The starting design is a nanobody (VHH) modelled against a bilaterian protein, pre-mRNA-splicing factor Syf1-like N-terminal HAT-repeats domain-containing protein, of which the sequence here may be just one domain.

Target: MCSTMAEEDDLQYEEEILRNPYSVKCWMRYIEFKQSASAHALNLIYERALKELPGSYKLWYAYLKQRRKQVKRRCLTDPAFEEVNNCHERALVFMHKVKLLIRTG

Starting nanobody: QVQLVESGGGSVQAGGSLRLSCAASGNTSNIYRMGWFRQGPGKEREGVASIRTKDGSTYYTDSVKGRFTISQDNAKNTIYLQMNSLKPEDTAMYFCAGFIVERLGGRMLLITYYWGRGTQVTVSS

Predicted structure:
């Protein structure tokens, strides 16, 4: 079916999101708990949340802020900046998926 | 690997009752939690009720509290959902789900989710 690797302390949060996969609050609690985890681990949790909740401004904003923070100490030619830009483009697409109100023509 | 088979769905009138069953087979010793989800017409899938196999602790979504009861028979690796005072809003495909935790050594876990095929519950007014 679907599997993920986690640390023992993650279990209570994984359980909560299983019960409430469409709760932005539940995902944000898990993310806050994992703030000290590696960038890779934290980004994976964000990507899982946005698969379920692609229209959540709160989740996209928090994720983009985190991705920006992750590249702050890197040089401008680092591929990580390109990944942040790509993430920003994805957020704009999802947040503007009802384009009729924005586009006017 | 684990297989989940639901049964007990059907059609009833509002105010009626149904009892769903979900039997787990295969490597069931690592099942941590089993539960019920539902997806109504044009709606997103939502958790309904679950039970932690080790201690029997339960969870219910607010809309079913007092009307639905989840229970388990550990000898048969089966959970039940007693659904009373049914409303048209309870109409949905009901899915059994299993949340499996395996220890990989140290503090690392492998967490796996299994889903049944679902059973239809229809409540007419």
């Amino acid at each position: 079916m679907c599997s993920t690797m986690a640390e023992e302390d993650d279990l209570q949060y994984e359980e909560e999101i299983l019960r409430n996969p469409y709760s932005v609050k539940c995902w944000m609690r898990y993310i806050e708990f994992k703030q000290s985890a590696s960038a890779h681990a934290l980004n994976l949790i964000y990507e899982r949340a946005l698969k379920e909740l692609p229209g959540s401004y709160k989740l996209w904003y928090a994720y983009l802020k985190q991705r920006r923070k992750q590249v702050k100490r890197r040089c401008l030619t680092d591929p990580a900046f390109e990944e942040v830009n790509n993430c920003h483009e994805r957020a704009l697409v999802f947040m503007h998926k009802v384009k009729l109100l924005i586009r006017t023509g | 690997q684990v297989q989940l088979v639901e049964s007990g769905g059907g059609s009833v009138q509002a105010g009626g009752s149904l009892r769903l069953s979900c039997a787990a087979s295969g490597n069931t010793s690592n099942i941590y939690r089993m539960g019920w989800f539902r997806q109504g017409p044009g709606k997103e899938r939502e958790g309904v009720a679950s039970i932690r196999t080790k201690d029997g602790s339960t969870y219910y979504t607010d809309s079913v509290k007092g009307r639905f009861t989840i229970s388990q028979d550990n000898a048969k690796n089966t959970i039940y959902l007693q659904m009373n005072s049914l409303k048209p809003e309870d109409t949905a495909m009901y899915f059994c789900a299993g949340f499996i935790v395996e220890r990989l050594g140290g503090r690392m876990l492998l967490i796996t989710y299994y889903w049944g095929r679902g059973t239809q519950v229809t409540v007419s007014s």

Numbering runs sequentially along each chain, and residues belong to the nanobody unless marked as the target's. CDR3 lies along the target's N-terminal strand, with R107, L109, I111 and Y113 making backbone hydrogen bonds to target E8, A6, T4 and C2. Beside that strand, Y32, R33, F37, Y59 and F99 cover a helix bearing target L11, E14, E15, L18 and R19.

All structures and effects on binding here are computed predictions, and none has been measured. Each mutant is compared with the best design so far, which I call the parent.

## Mutant 1: T112W

Following T112W, the target is predicted to be bound worse than by the parent. T112 sits in the paired stretch of CDR3 and hydrogen bonds to target S3. With tryptophan there is no reliable docked structure. Losing a small hydroxyl-bearing residue that suits a strand may unsettle the pairing. T112 stays.

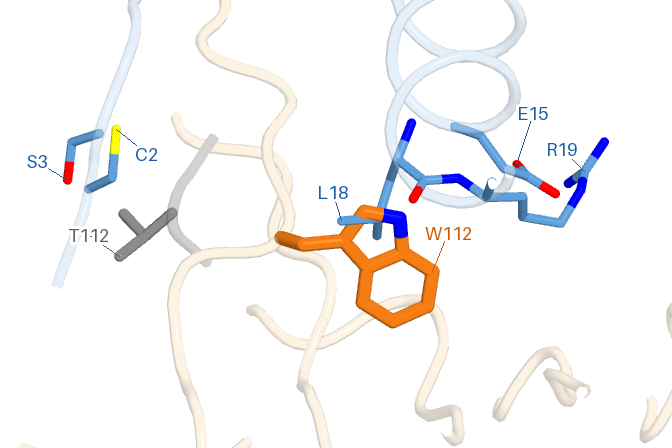
T112W laid onto the parent's pose near target C2, S3, E15, L18 and R19, with the old side chain gray, the new one orange and target residues blue. Each close-up shows one of several predicted models, with close polar atoms joined by dashes; some don't hold up in repeat predictions, and the text doesn't count them.

## Mutant 2: I111N

In this binder, I111N is expected to impair binding. I111 pairs with the backbone of target T4 and packs against target A6 and E14, touching both strand and helix. The mutant cannot be placed with confidence, perhaps because a polar amide fills that space poorly. The change is dropped.

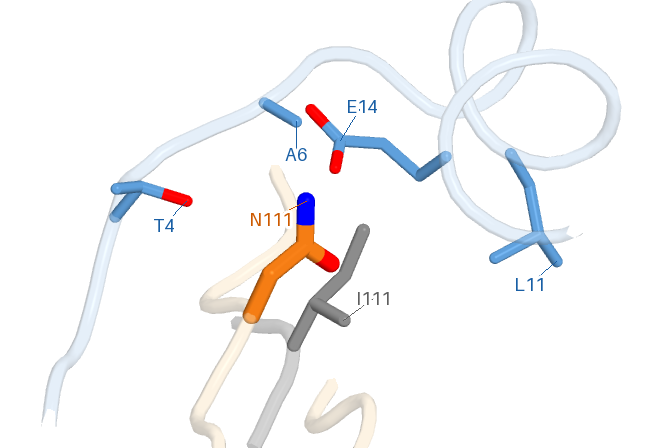
I111N beside target T4, A6, L11 and E14.

## Mutant 3: I111S

With I111S, the binder is predicted to hold the target less tightly, and again no dependable pose emerges. Serine lacks the bulk that isoleucine sets against target A6 and E14. Two smaller, polar replacements now suggest a need for hydrophobic volume here, so I111 remains.

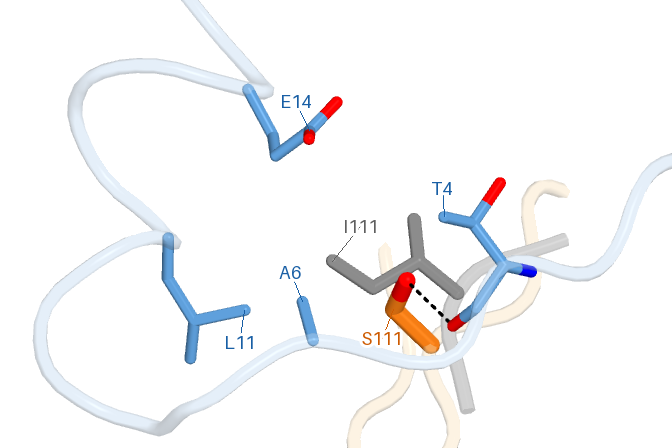
I111S with target T4, A6, L11 and E14.

## Mutant 4: F99D

After F99D, the target should be bound about as well as by the parent, according to the prediction. In CDR3, F99 lies across target L11, E14, E15 and L18, whereas aspartate only grazes L18. I111 shifts its packing from target A6 to T4, and Y113 loses its hydrogen bond to target E14. The contacts don't explain why so much loss costs so little. Without a gain, F99 is kept.

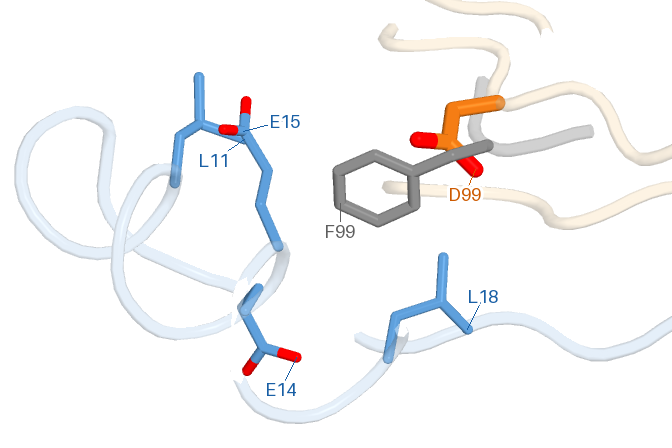
F99D facing target L11, E14, E15 and L18.

## Mutant 5: L109I

Introducing L109I improves predicted binding. Both residues keep the backbone bond to target A6 and pack against target E7 and E8, but isoleucine trades contact with target L11 for A6. M108 also gains target A6 and I111 gains target T4, while F99 loses target E15. Branching at the beta carbon favors an extended backbone, which plausibly snugs up the strand pairing. This mutant becomes the parent.

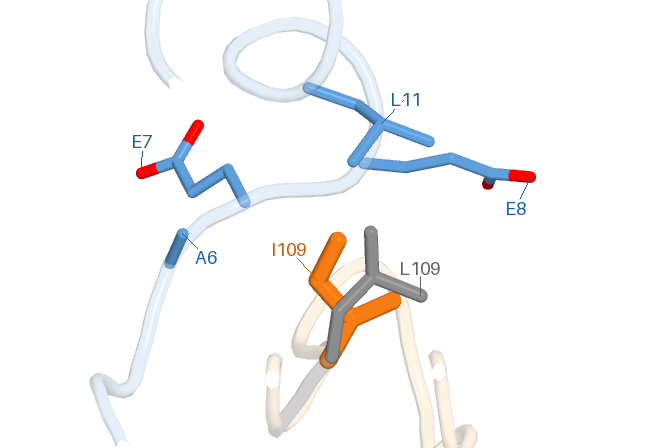
L109I alongside target A6, E7, E8 and L11.

## Mutant 6: T112N

With T112N, the binder is expected to grip the target far less tightly. Here the parent's threonine packs against target M1 and hydrogen bonds to target S3, while the mutant has no trustworthy pose. Asparagine can hydrogen bond too, so polarity alone seems insufficient, and threonine's shape and strand preference probably matter. T112 is retained.

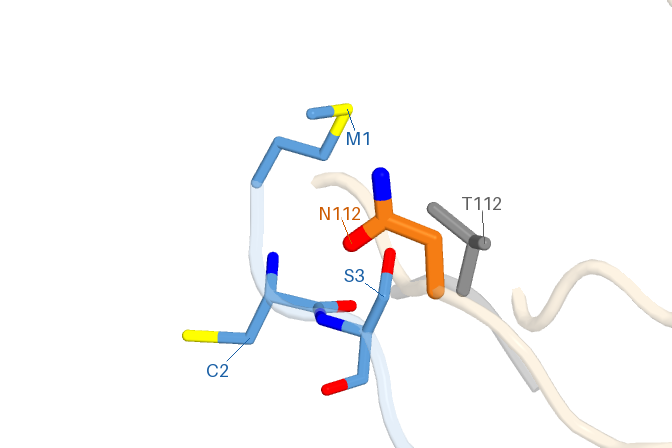
T112N overlaid on the parent's pose near target M1, C2 and S3.

## Mutant 7: Y32F, R103G, Y113F, Y114F

Following Y32F, R103G, Y113F and Y114F, predicted binding is about level with the parent's. In CDR1, F32 keeps target L11 and replaces a hydrogen bond to target E15 with packing. G103 gives up the salt bridge to target E8. F113 retains target L18 and the backbone bond to target C2, though not the packing on C2, and F114 still rests on target M1. F99 picks up target E15, and W115 reaches target M1.

The hydroxyls and the salt bridge look dispensable, although gains could be masking losses. The parent stands.

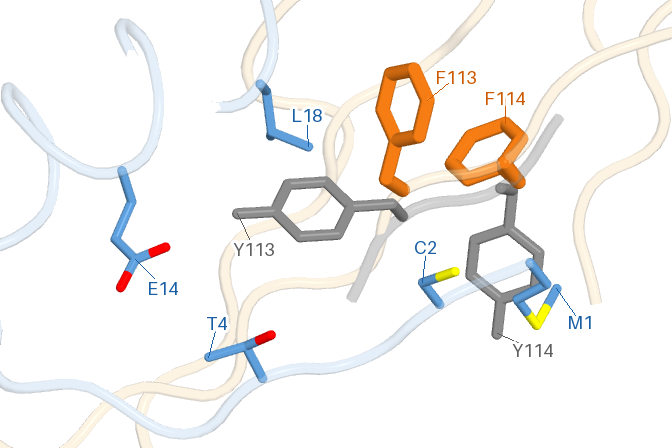
Y113F and Y114F near target M1, C2, T4, E14 and L18.

## Mutant 8: Y113F

On its own, Y113F has essentially no computed effect on binding. Packing on target C2 goes, but the backbone bond to it and the contact with target L18 survive. F37, F99 and I109 gain target R19, E15 and L11, respectively. The hydroxyl apparently adds little, and the change is not taken up at this point.

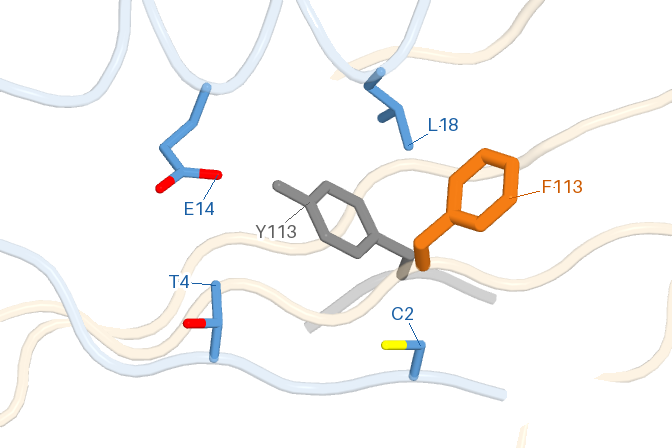
Y113F with target C2, T4, E14 and L18.

## Mutant 9: Y59E, F99Y, V101M, I109Y

Carrying Y59E, F99Y, V101M and I109Y, the binder is predicted to bind much less tightly. In the parent these positions touch target R19, L18, L11 and the A6 to E8 stretch, respectively. The mutant yields no credible complex. A large ring at 109 could crowd the strand pairing, but no single change can be blamed, and all are discarded.

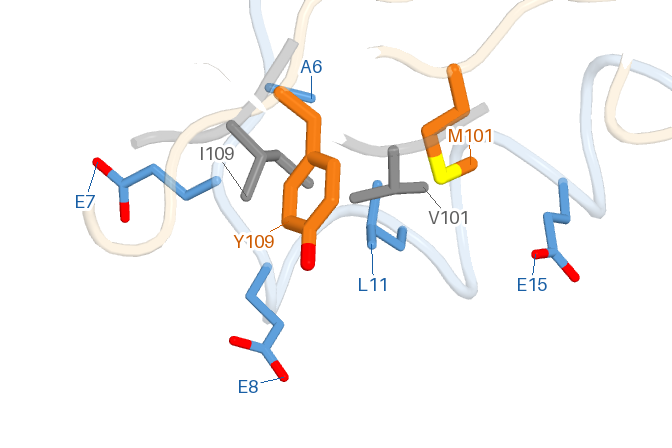
I109Y and V101M near target A6, E7, E8, L11 and E15.

## Mutant 10: R33Y

Following R33Y, the target is predicted to be bound far better than by the parent. R33 in CDR1 forms a salt bridge with target E15. Tyrosine still packs against E15, extends to target L18 and hydrogen bonds to target R19. F99 gains target E15 and I109 gains target L11, while Y32's hydrogen bond to target E15 goes, along with the packing of M108 on target A6 and I111 on target T4.

This patch mixes an acid, a hydrophobe and a base. Arginine suits the acid but, in the starting model, also lies close to the like charge of target R19. A neutral ring with a hydroxyl can suit all three, which likely outweighs the salt bridge. This is the new parent.

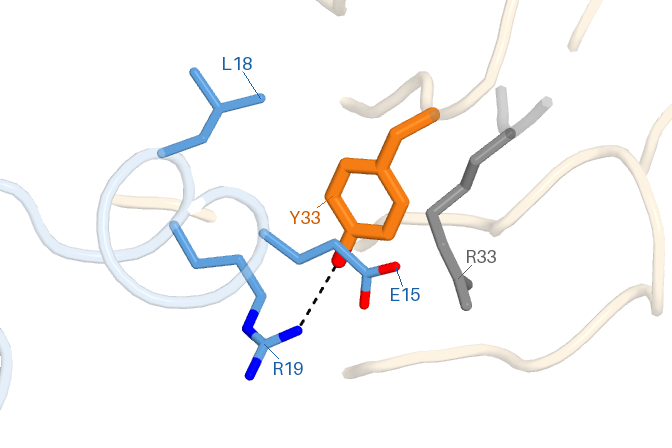
R33Y against target E15, L18 and R19.

## Mutant 11: Y33R, Y59W, R103Y, L104I

Together, Y33R, Y59W, R103Y and L104I severely impair predicted binding. R33 recovers the salt bridge to target E15, but loses target L18 and puts a positive charge near target R19 in place of a hydrogen bond. W59 still packs on R19, Y103 swaps the salt bridge to target E8 for a hydrogen bond and packing, and I104 sits more firmly on target M5. Given the previous mutant, the reversal at 33 is the leading suspect, though it isn't isolated here. None is kept.

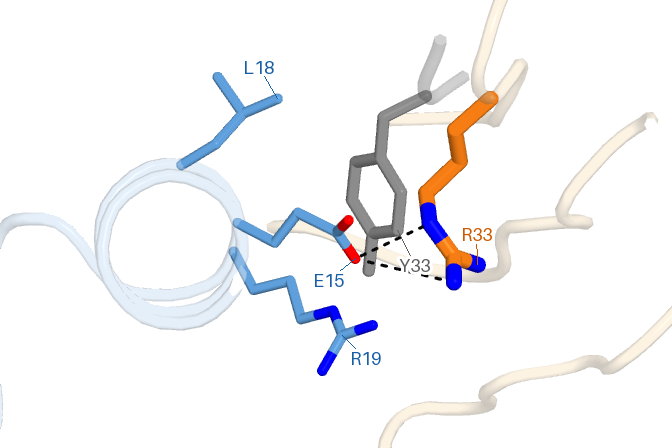
Y33R next to target E15, L18 and R19.

## Mutant 12: M34L

With M34L, the binder is expected to bind about as tightly as the parent. Neither residue makes steady contact with the target. This position usually points into a nanobody's core, where one hydrophobe can often replace another. The parent is unchanged.

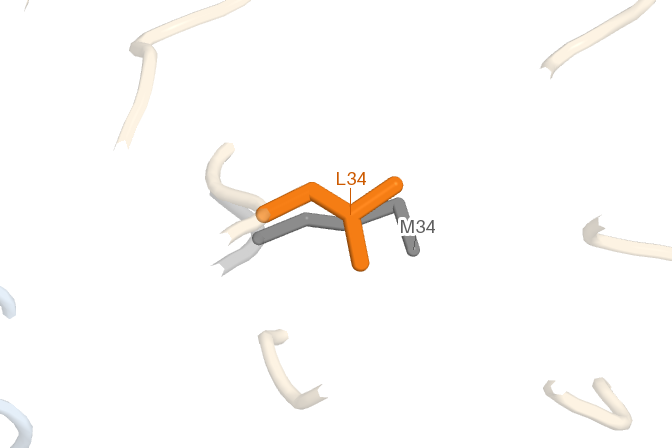
M34L, with no target residue close enough to draw.

## Mutant 13: T53W

After T53W, modelled binding is much the same as the parent's. This CDR2 position has no lasting target contact as either threonine or tryptophan, so the extra surface presumably has nothing to pack against. T53 stays.

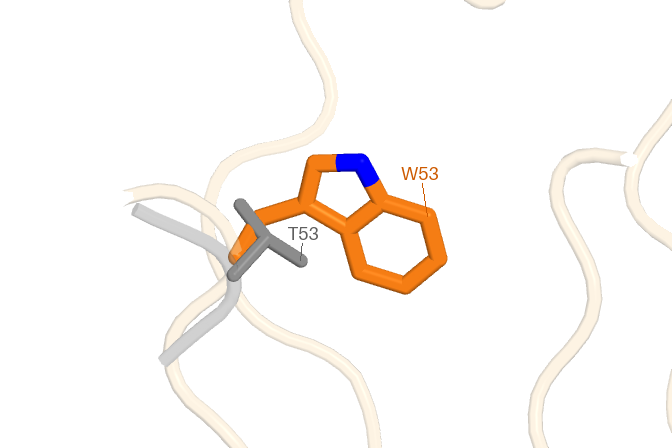
T53W, with no target residue within drawing range.

## Mutant 14: S50G, M108L, I109L, T112R

Introducing S50G, M108L, I109L and T112R weakens predicted binding. G50 loses a glancing touch on target R19, L108 packs on target M5, and L109 keeps isoleucine's partners. R112 only brushes target C2 and S3, without threonine's hydrogen bond, and R107 loses its backbone bond to target E8. Earlier single changes make 109 and 112 plausible culprits, but their shares can't be separated. The set is dropped.

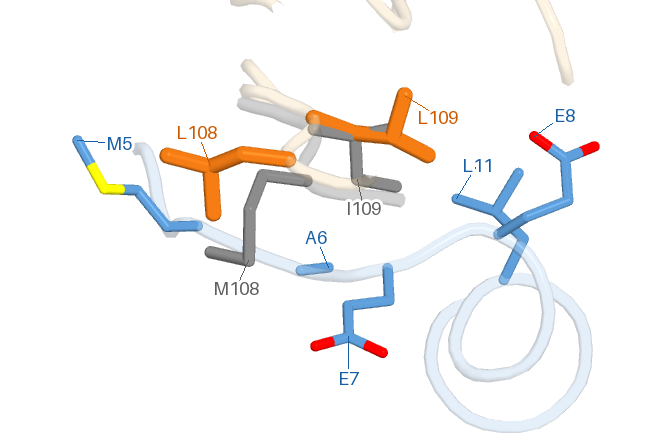
I109L and M108L along target M5, A6, E7, E8 and L11.

## Mutant 15: M34L, I100T, L104G, Y113F

With M34L, I100T, L104G and Y113F, the binder is predicted to hold the target more tightly. Positions 34 and 100 make no steady contact before or after, and G104 loses a faint touch on target M5. F113 keeps the backbone bond to target C2 but loses target L18 and the hydrogen bond to target E14. V101 gains target L11 and M108 gains target A6, while F99 loses target L18 and both R107 and I109 lose target E8.

These contacts don't account for the gain. M34L and Y113F were each neutral alone in earlier parents, so I100T or L104G may help CDR3 settle, but neither is tested separately. All four go into the new parent.

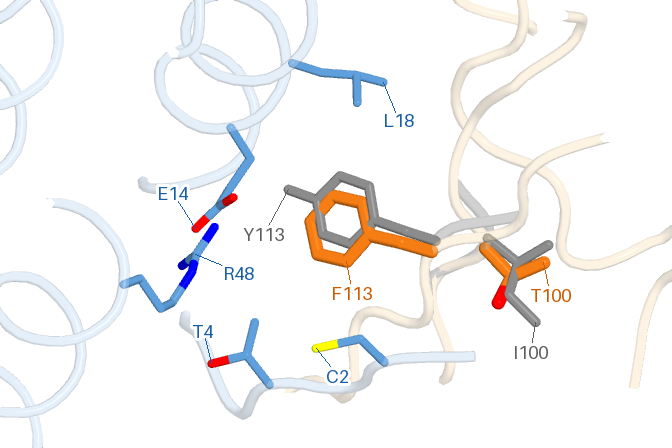
Y113F and I100T with target C2, T4, E14, L18 and R48.

## Mutant 16: R103G

Following R103G, the target is expected to be bound about as well as by the parent. The salt bridge to target E8 disappears, and glycine makes no steady contact. As mutant 7 suggested, this ion pair seems to be worth little, perhaps because water competes for it. R103 is left in place.

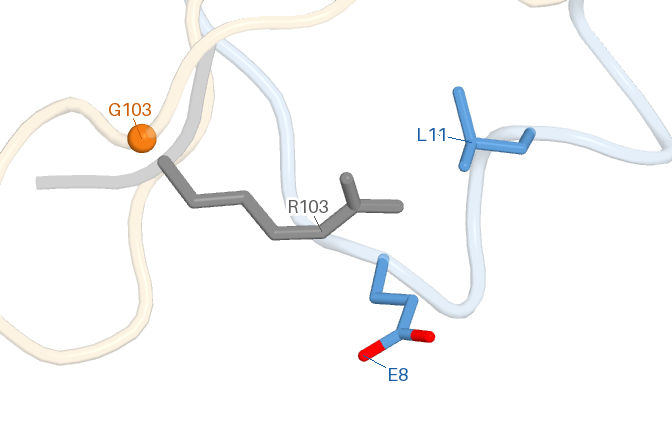
R103G near target E8 and L11.

## Mutant 17: L110I

Introducing L110I makes no real difference to predicted binding. Leucine packs against target M5, whereas isoleucine only skims target S3 and T4. The same swap helped at 109, so beta branching is evidently no blanket recipe for this strand. L110 remains.

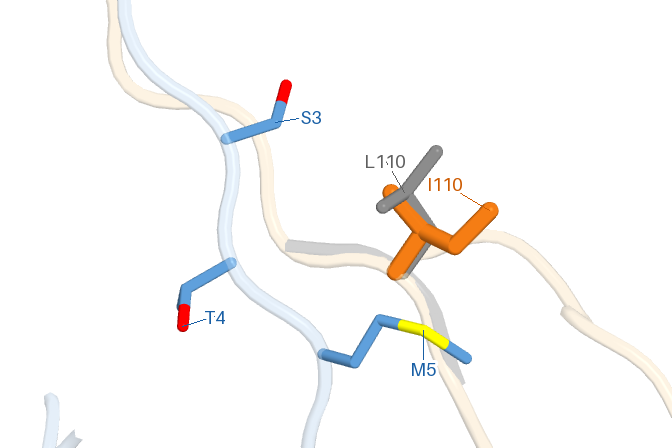
L110I beside target S3, T4 and M5.

## Mutant 18: Y32K

With Y32K, the binder is predicted to bind far less tightly. Tyrosine packs on target L11, while lysine finds no stable partner, even with acidic target E15 nearby. Since phenylalanine was tolerated in mutant 7, the ring's cover of the leucine is probably what counts. Y32 is kept.

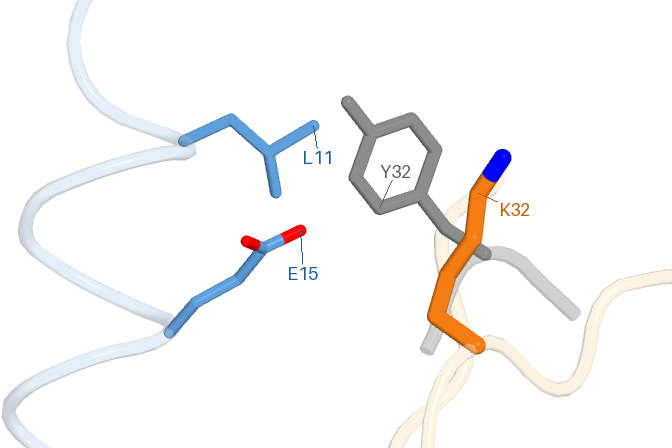
Y32K near target L11 and E15.

## Mutant 19: R52K, F99W, I111V, T112V

Combining R52K, F99W, I111V and T112V sharply impairs predicted binding. In the parent, R52 in CDR2 forms a salt bridge with target E15, F99 lies on the helix, I111 packs on target A6, L11 and E14, and T112 hydrogen bonds to target S3. The mutant has no convincing pose. Trimming 111 and removing the hydroxyl at 112 echo earlier losses, but the cause is unresolved and the parent stands.

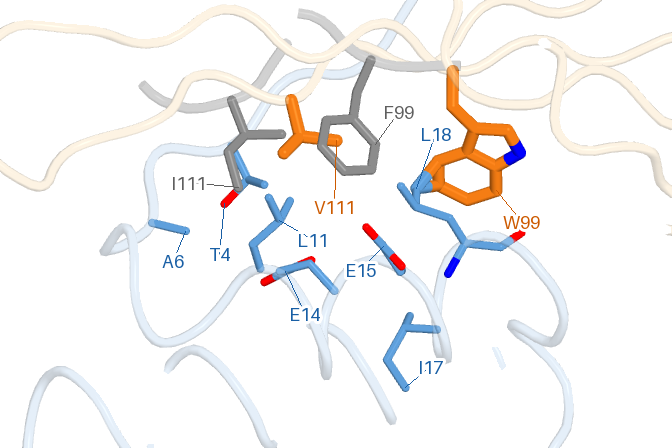
I111V and F99W near target T4, A6, L11, E14, E15, I17 and L18.

## The resulting design

The best design overall is mutant 15, which carries R33Y, M34L, I100T, L104G, L109I and Y113F. It is predicted to bind far better than the start, with a confidently modelled interface.

Final nanobody: QVQLVESGGGSVQAGGSLRLSCAASGNTSNIYYLGWFRQGPGKEREGVASIRTKDGSTYYTDSVKGRFTISQDNAKNTIYLQMNSLKPEDTAMYFCAGFTVERGGGRMILITFYWGRGTQVTVSS

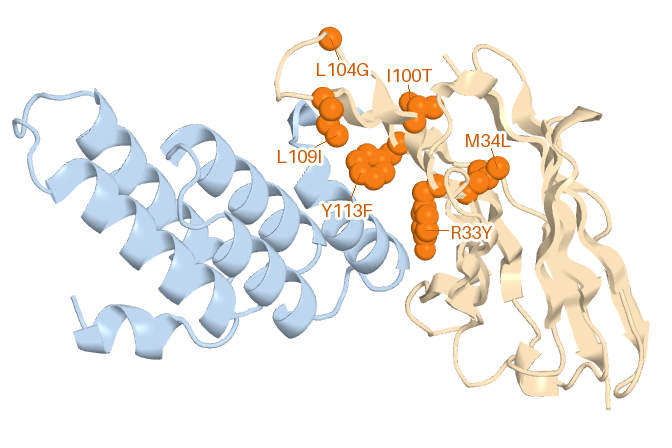
The whole final complex, with the target pale blue, the binder pale orange and side chains that differ from the start as orange spheres.

The predictions favor a CDR3 that pairs backbone to backbone with target C2, T4 and A6. That stretch does best with isoleucine at 109, a full-sized hydrophobic isoleucine at 111, and threonine at 112 to hydrogen bond with target S3. Either tyrosine or phenylalanine serves at 113. On the helix, they favor an aromatic ring at 32 over target L11, and tyrosine at 33 spanning target E15, L18 and R19, while R52 supplies the salt bridge to E15.

Positions 34, 53, 103 and 110 tolerate the changes tried, and even F99 tolerates aspartate despite its many contacts. The predictions argue against small polar residues at 111, against replacing T112, and against lysine at 32 or arginine at 33, however inviting the target's glutamates look.